# Fitting a minibinder to steroid Delta-isomerase

The binder covers a mixed surface on steroid Delta-isomerase from Pseudomonas putida. Strands of the target present tryptophan, methionine and aliphatic side chains, while neighboring loops and helices add aromatic rings, polar groups and accessible backbone. The binder, a helical miniprotein of 91 residues, meets this surface mainly through its third and fifth helices. Every structure and outcome described here is computed, and none is measured.

Target sequence: MNLPTAQEVQGLMARYIELVDVGDIEAIVQMYADDATVEDPFGQPPIHGREQIAAFYRQGLGGGKVRACLTGPVRASHNGCGAMPFRVEMVWNGQPCALDVIDVMRFDEHGRIQTMQAYWSEVNLSVREPQ

Starting binder: MEDPEDLSLEEAEERLRELIREFYENPEMADSKDFVIRFIKFYGYIKANPRASEEFKEEGREALRALKKALKKREGEALYFYLKRAIDFLE

The two are predicted to dock like this:
């Protein structure tokens, strides 16, 4: 795949969320370029390369009980970039919790994620009881 | 649950003092999702405020480190991963 079109970016980023939702860590890592960077949360030192990225996703998703879904449409540009709002749902000591995140991604000319920046902090954690 | 941004600085400081006291008096409060998230949110708000005293920010940081240590029993749970990353950024 060349540099993805705006429509292809939408599809790739939606696929990424589907993979997070099912916890398919190997498939997630295969979406990244070999020398990709991840900043999660944005503002922390980036992690580099598939080995560190795999370790990152194992720590975040490897315990299970994580669900993820888009909360609005993927925004995509014509230069291989996109931004998407999504929600991560997880369980803490039997209690549900949610985190609202915006991911910003730039894809390379092979259609793989070259950079990923996740915008969130504690202000985006839900403290309300779910119904 | 109150968000710290809806309070005056003085009110937010009093809430964080209460959270710190509750944690030191009963460390099992670290098992409460609402308590932990509220603690982190109030600390983050106070730390970011230039009008809050540096002495109080340091008191809050020490309590936050103690809370992070108490949360380690939850290592392996997804929320622990996210909470640890939020706390590490605030330290």
């Amino acid at each position: 795949m060349n540099l993805p079109t705006a429509q292809e970016v939408q599809g790739l980023m939606a696929r990424y969320i589907e993979l997070v939702d099912v916890g398919d860590i190997e498939a997630i890592v295969q979406m990244y370029a070999d020398d990709a960077t991840v900043e999660d949360p944005f503002g922390q030192p980036p992690i580099h390369g598939r080995e560190q990225i795999a370790a990152f996703y194992r720590q975040g998703l490897g315990g299970g009980k994580v669900r993820a879904c888009l909360t609005g449409p993927v925004r995509a540009s014509h230069n291989g970039c996109g931004a998407m709002p999504f929600r991560v749902e997880m369980v803490w000591n039997g209690q549900p919790c949610a985190l609202d995140v915006i991911d910003v991604m730039r894809f390379d000319e092979h259609g793989r994620i070259q950079t990923m920046q996740a915008y969130w902090s504690e202000v985006n954690l839900s403290v309300r009881e779910p119904q | 649950m109150e968000d710290p941004e809806d309070l005056s600085l003085e009110e937010a400081e009093e809430r964080l003092r209460e959270l710190i006291r509750e944690f030191y008096e009963n460390p099992e409060m670290a098992d409460s999702k609402d308590f932990v998230i509220r603690f982190i949110k109030f600390y983050g708000y106070i730390k970011a405020n230039p009008r809050a005293s540096e002495e109080f920010k340091e008191e809050g940081r020490e309590a936050l480190r103690a809370l992070k240590k108490a949360l380690k029993k939850r290592e392996g749970e997804a929320l622990y991963f996210y909470l640890k990353r939020a706390i590490d950024f605030l330290e």

Each candidate is made from the current lead, initially the starting binder. Mutated residues always belong to the binder, and the partners they touch belong to the target.

## 1. Positions 30, 34, 37 and 41

This candidate has lysine in place of Ala30, histidine in place of Asp34, phenylalanine in place of Ile37 and tyrosine in place of Lys41. Ala30 grazes the target's Trp92, and Asp34 its Val127. Ile37 and Lys41 both lie against Leu125 and Val127; Lys41 also touches Glu122 and Val123 and hydrogen-bonds to the Leu125 backbone.

For the binder carrying these mutations, predicted association is on par with the current lead, which stays. Phe37 reaches Cys97, Leu125 and Ser126, His34 meets Val127, and the Lys30 backbone bonds to Trp92, but Tyr41 keeps only Val123. Gains and losses may cancel.

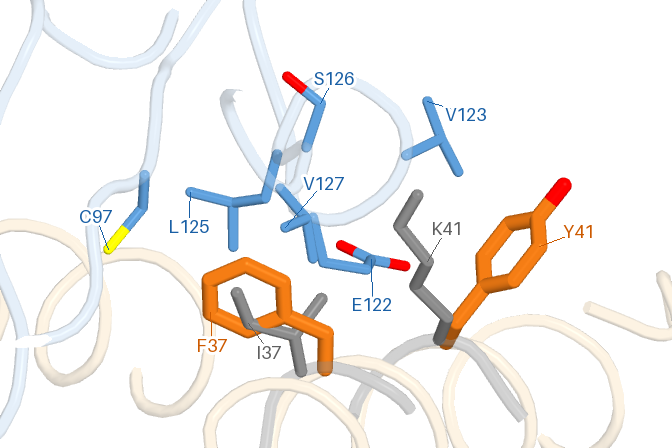
Phenylalanine in place of Ile37 and tyrosine in place of Lys41, with old side chains gray, new ones orange, and target residues including Val123, Leu125 and Val127 blue. Dashes in these pictures mark polar contacts in a single prediction; the discussion ignores those that don't recur across predictions.

## 2. Position 31

Glutamine goes in place of Asp31, a helix 2 residue whose backbone hydrogen-bonds to the target's Asn93.

In terms of predicted binding, the mutation makes the binder slightly superior, and it becomes the current lead. The backbone at 31 now bonds to Gln95 as well, while binder Lys41 leaves Val123. Since the new bond uses the main chain, the benefit may reflect local positioning more than glutamine itself.

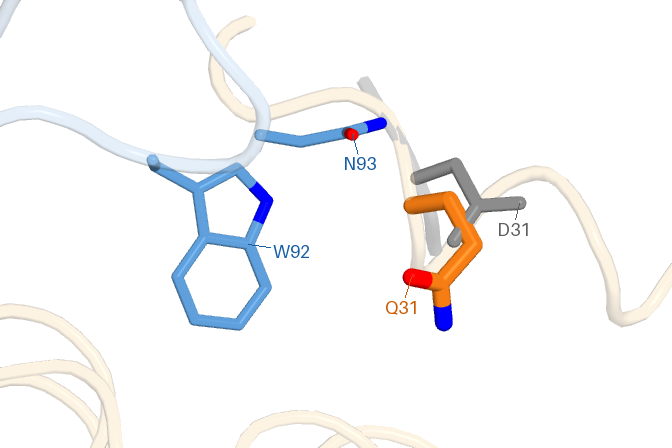
Glutamine in place of Asp31, beside target Trp92 and Asn93.

## 3. Positions 40, 81, 83 and 85

Here tyrosine stands in place of Ile40, threonine in place of Phe81, and serine in place of both Leu83 and Arg85. Ile40 touches the target's Glu122, Leu83 touches Trp92, and Phe81 covers Phe56, Gln59 and Gly60. Arg85 lies against target Pro41, Phe56 and Trp120 and bonds to the backbone of target Asp40.

The predicted effect on binding is a large impairment, and the candidate is dropped. No reliable bound arrangement emerges. Shortening three helix 5 side chains plausibly removes much buried surface, though no single mutation can be blamed.

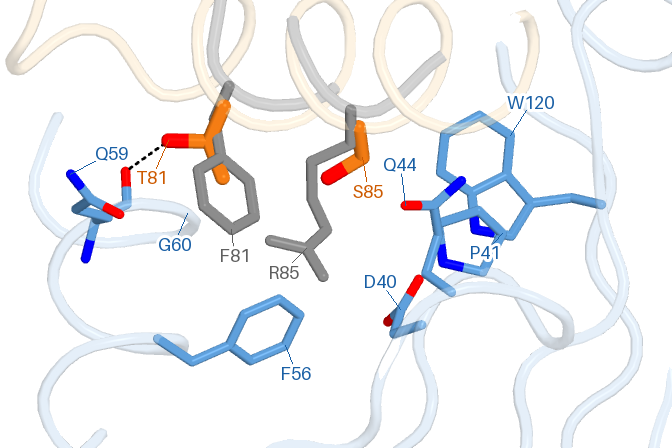
Serine in place of Arg85 and threonine in place of Phe81, with target Asp40, Phe56, Gln59 and Trp120.

## 4. Position 74

Tyrosine goes in place of Arg74, which reaches from helix 4 to the target's Trp92 and Asn93 and hydrogen-bonds to the latter.

This variant is modelled as a slightly worse binder than the current lead and is set aside. The ring touches both residues but makes no hydrogen bond here, and binder Arg85 loses Phe56. Either loss might contribute, although gains elsewhere, including a salt bridge from binder Lys33 to Glu129, leave the cause uncertain.

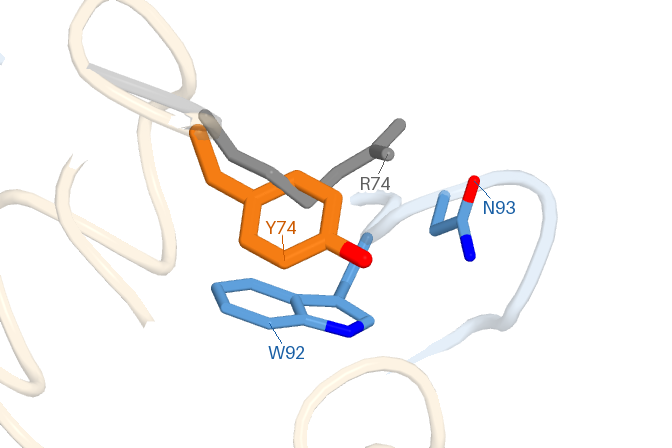
Tyrosine in place of Arg74, beside target Trp92 and Asn93.

## 5. Position 90

Lysine goes in place of Leu90, which rests against the target's Glu122 near the end of helix 5.

The mutation is predicted to make the binder bind far worse, and it is not kept. A lysine near a glutamate might suggest a salt bridge, yet the binder can no longer be placed with confidence. Leucine's nonpolar bulk may be needed to seat the helix, but there are no contacts to confirm this.

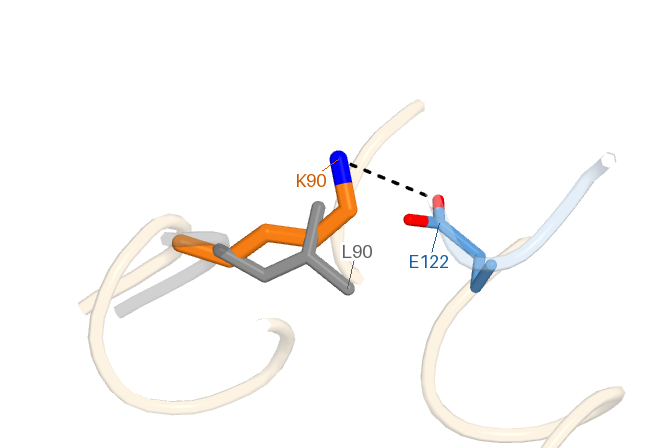
Lysine in place of Leu90, beside target Glu122.

## 6. Position 33

Arginine goes in place of Lys33, a helix 3 residue lying along the target's Trp92, Gln95 and Pro96.

For the binder carrying arginine, computed association is favored, and it becomes the current lead. Arg33 keeps Trp92 and Gln95, reaches Val127 and hydrogen-bonds to the Pro96 backbone, although binder Gln31 loses its bond to Gln95. With charge unchanged, the gain plausibly comes from arginine's reach and hydrogen-bonding geometry.

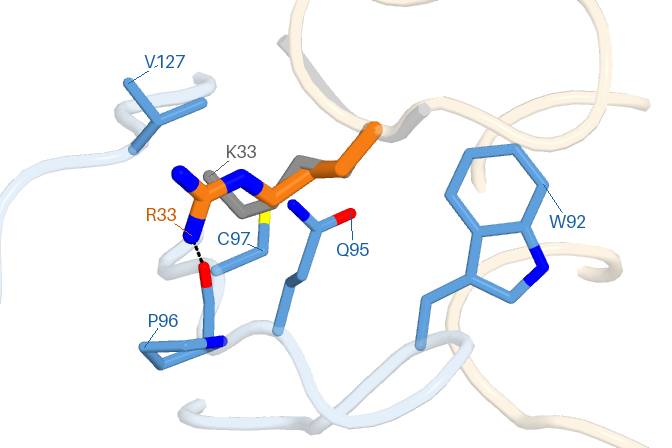
Arginine in place of Lys33, with target Trp92, Gln95, Pro96 and Val127.

## 7. Positions 41, 76, 78 and 83

This candidate has arginine in place of Lys41, threonine in place of Gly76, tryptophan in place of Ala78 and lysine in place of Leu83. Lys41 contacts the target's Glu122 and Leu125, and the loop residue Gly76 brushes Gly63. Ala78 sits on target Met90, and Leu83 on Trp92.

In terms of modelled binding, the set makes the binder far inferior to the current lead, which stays. No dependable complex is obtained. Tryptophan may overfill the space at 78, or lysine may bring charge into a nonpolar patch, but the effects cannot be separated.

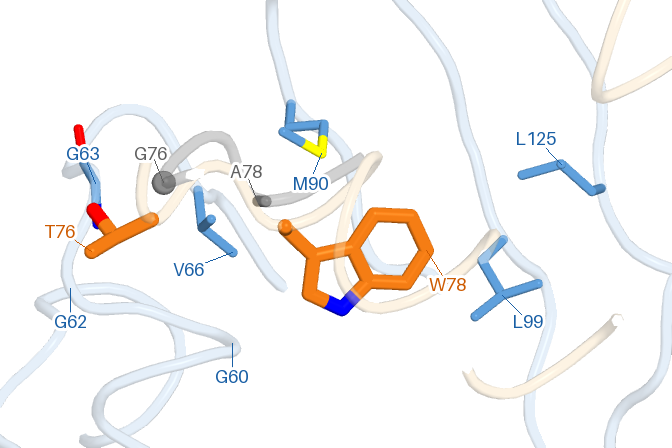
Tryptophan in place of Ala78 and threonine in place of Gly76, with target Gly60, Gly63, Val66 and Met90.

## 8. Position 83

Valine goes in place of Leu83, one of the side chains around the target's Trp92.

The predicted effect is a wash, so leucine stays. Valine still touches Trp92. Elsewhere, binder Ile37 gains Cys97, Lys41 bonds to the backbones of Glu122 and Val123, and Met1 leaves Val127. A smaller aliphatic group apparently suffices beside the indole ring.

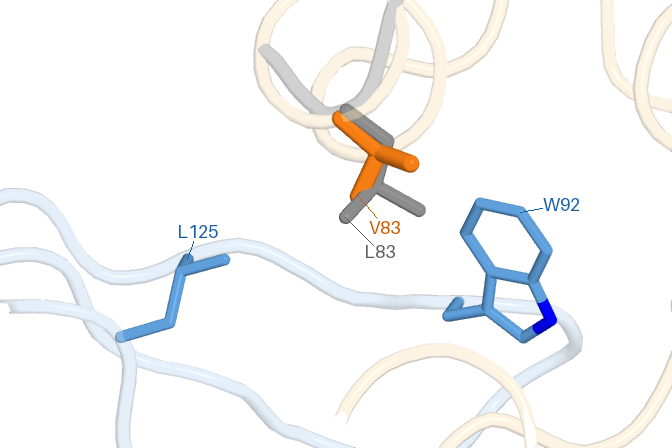
Valine in place of Leu83, with target Trp92 and Leu125.

## 9. Positions 31, 33, 74 and 78

Aspartate returns in place of Gln31, with alanine in place of Arg33, tyrosine in place of Arg74 and serine in place of Ala78. Gln31 by now only skims the target's Trp92 and Asn93, both of which Arg74 engages. Arg33 contacts Trp92, Gln95, Pro96 and Val127, and Ala78 touches Met90.

This variant is predicted to be a better binder, and all four mutations pass into the current lead. The Asp31 backbone bonds to Asn93 and Gln95. Ala33 lies against Trp92 and Gln95, bonding to the latter through its own backbone. Tyr74 keeps both partners and here bonds to Asn93, Ser78 bonds to the Gly60 backbone, and binder Glu77 gains a bond to Trp92.

Tyrosine alone was slightly unfavorable and Arg33 was helpful, so context evidently matters. A small residue at 33 may let the target's loop settle differently, but the credit belongs to the set.

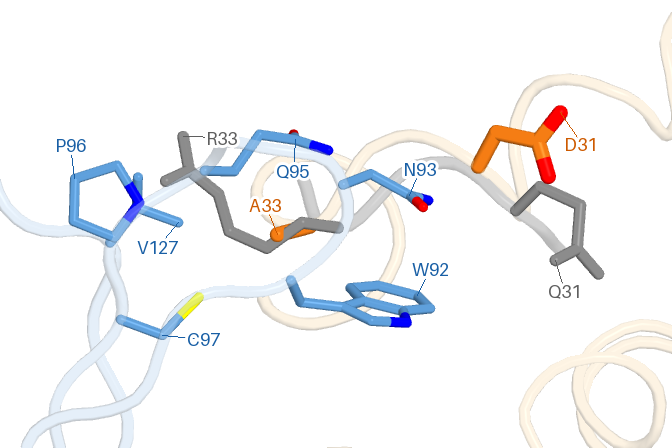
Alanine in place of Arg33 and aspartate in place of Gln31, with target Trp92, Asn93, Gln95 and Pro96.

## 10. Positions 32, 33, 85 and 86

Histidine goes in place of Ser32, tyrosine in place of Ala33, glutamate in place of Arg85 and phenylalanine in place of Ala86. Ala33 meets the target's Trp92 and Gln95, which Ser32 only grazes. Arg85 engages target Asp40, Pro41, Phe56 and Trp120, while Ala86 brushes Trp120 and Glu122.

These mutations are expected to make the binder bind far worse, and none is kept. Tyr33 adds Cys97, Ser126 and Val127, and Phe86 lies across Trp120, Ser121, Glu122 and Leu125. Glu85, however, trades all of arginine's partners for a backbone bond to Gln44. Reversing the charge near target Asp40 is a plausible cause, though it is not tested alone.

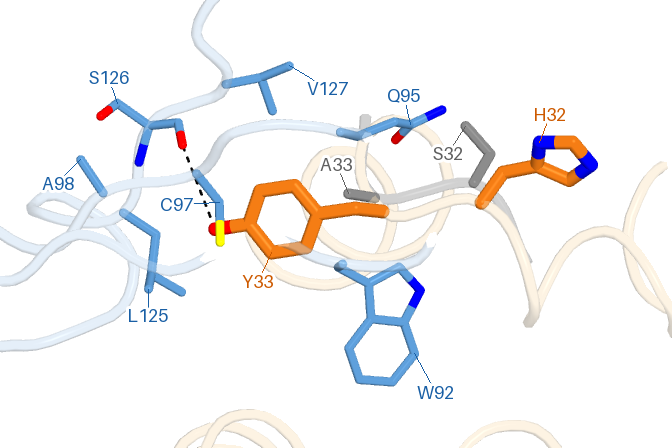
Tyrosine in place of Ala33 and histidine in place of Ser32, with target Trp92, Gln95, Cys97 and Val127.

## 11. Positions 34, 38, 62 and 78

This candidate has glutamate in place of both Asp34 and Arg38, lysine in place of Glu62 and alanine in place of Ser78. Asp34 grazes the target's Gln95 and Val127, Ser78 bonds to Gly60, and the other two make no lasting contact.

For this binder, predicted association matches the current lead, which stays. Ala78 exchanges the hydrogen bond for contact with Met90, apparently an even trade. Glu34 meets Val127 but approaches the like-charged Glu129, and positions 38 and 62 remain uninvolved.

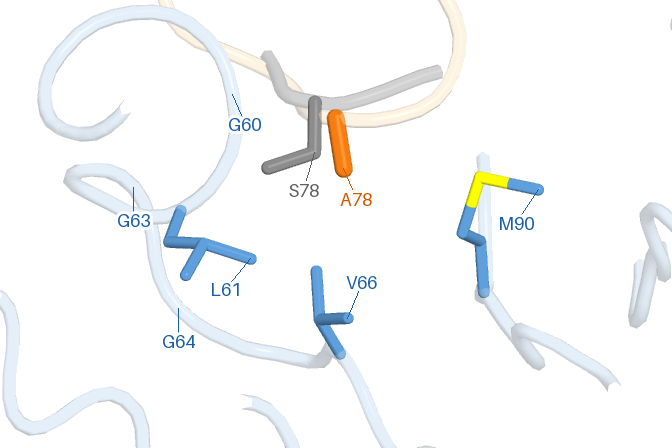
Alanine in place of Ser78, with target Gly60, Val66 and Met90.

## 12. Positions 29, 32, 34 and 78

Isoleucine goes in place of Met29, aspartate in place of Ser32, glutamate in place of Asp34 and proline in place of Ser78. Met29 has no steady partner, Ser32 and Asp34 skim the surface around the target's Gln95, and Ser78 bonds to Gly60.

In terms of computed binding, the set leaves the binder level with the current lead and is not adopted. Pro78 fits against Lys65, Val66 and Met90, and Asp32 bonds to Gln95. Binder Glu77 swaps its Trp92 bond for a salt bridge to Lys65. The new interactions seem only to replace those lost.

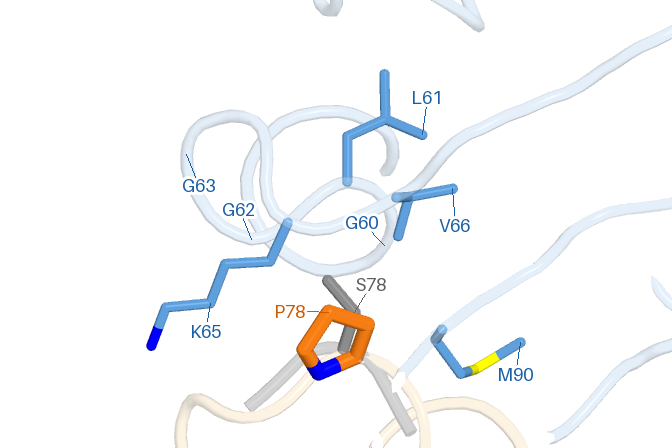
Proline in place of Ser78, with target Gly60, Lys65, Val66 and Met90.

## 13. Position 74

Tryptophan goes in place of Tyr74, which touches the target's Trp92 and Asn93 and hydrogen-bonds to the latter.

The modelled result is a probable wash, and tyrosine stays. Trp74 keeps both partners without the bond. Binder Val36 and Leu83 lose Trp92, while Ser78 gains Met90 and a bond to the Gly62 backbone. Such shifts may compensate, suggesting that this bond to Asn93 is dispensable.

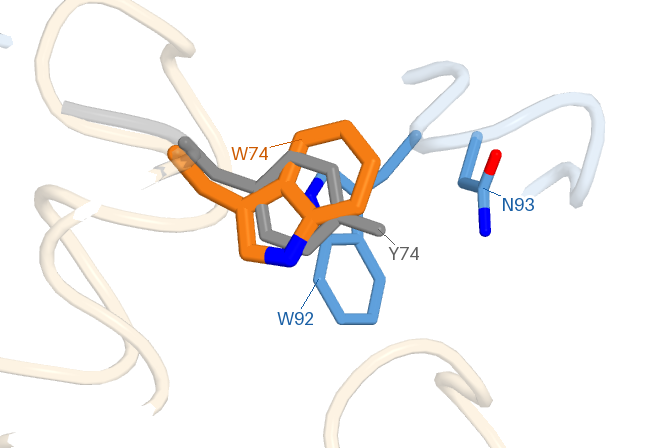
Tryptophan in place of Tyr74, beside target Trp92 and Asn93.

## 14. Positions 3, 32, 34 and 83

Leucine goes in place of Asp3, lysine in place of Ser32, glutamate in place of Asp34 and isoleucine in place of Leu83. Asp3 has no stable contact, Ser32 and Asp34 lie at the fringe near the target's Gln95, and Leu83 touches Trp92.

This variant is predicted to be about as good a binder as the current lead, which stays. Ile83 keeps Trp92, again suggesting tolerance for aliphatic shapes. Glu34 gains Val127 at the possible cost of repelling Glu129, while Leu3 and Lys32 offer little or no contact.

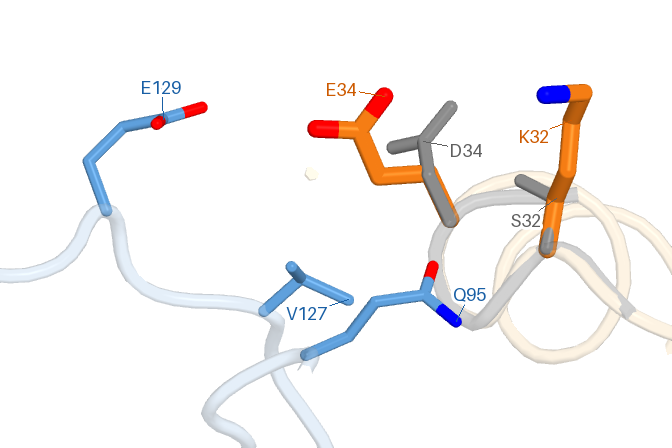
Glutamate in place of Asp34 and lysine in place of Ser32, with target Gln95, Val127 and Glu129.

## 15. Positions 33, 71, 82 and 89

Leucine goes in place of both Ala33 and Phe89, valine in place of Leu71 and isoleucine in place of Tyr82. Ala33 contacts the target's Trp92 and Gln95, and Leu71 also touches Trp92. Tyr82 covers Met90, Leu99 and Trp120, and Phe89 meets Gly43 and Gln44.

The binder is predicted to bind about the same, and the current lead stays. Ile82 keeps tyrosine's partners, Leu33 adds Cys97, and Leu89 adds target Pro41 and Ser121, while Val71 nearly loses Trp92. Nonpolar bulk may matter more than aromaticity at 82 and 89.

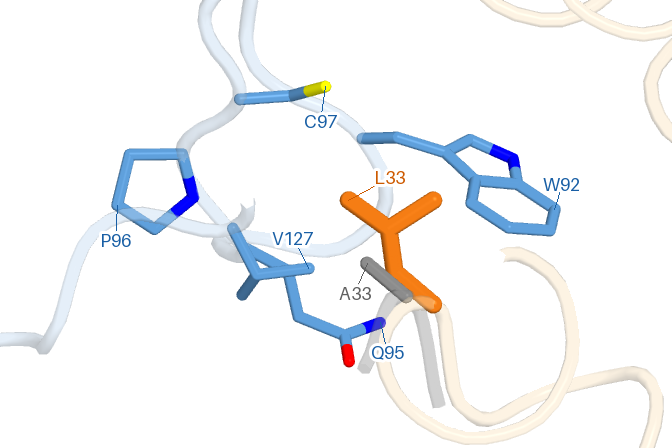
Leucine in place of Ala33, with target Trp92, Gln95 and Cys97.

## What the target asks of a binder

The best design is candidate 9, predicted to bind far better than the starting binder, with a confidently modelled interface. Its net mutations are alanine in place of Lys33, tyrosine in place of Arg74 and serine in place of Ala78.

Final binder: MEDPEDLSLEEAEERLRELIREFYENPEMADSADFVIRFIKFYGYIKANPRASEEFKEEGREALRALKKALKKYEGESLYFYLKRAIDFLE

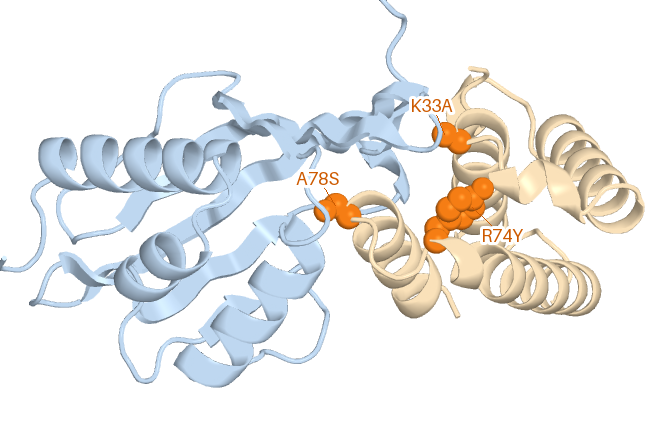
The final complex, with the target pale blue, the binder pale orange and side chains that differ from the start as orange spheres.

The predictions favor a largely nonpolar enclosure for the target's Trp92, built from binder Ala33, Val36, Leu71, Tyr74, Leu79 and Leu83. Backbone hydrogen bonds from binder positions 31 and 33 hold the adjoining Asn93 and Gln95. Position 83 accepts leucine, valine or isoleucine, and in the final setting 74 accepts tyrosine or tryptophan. Binder Ile37, Ile40 and Lys41 cover the target from Glu122 to Leu125.

Along helix 5, the favored pattern is a compact serine, alanine or proline at 78, phenylalanine at 81, substantial hydrophobic groups at 82 and 89, arginine at 85 and leucine at 90. Lysine at 90 is the clearest single thing to avoid. Losing Arg85, shrinking Phe81, placing tryptophan at 78 and making 83 polar are also suspect, although each appears only in combinations. Extra contacts at the rim bring little predicted benefit when those at the core are given up.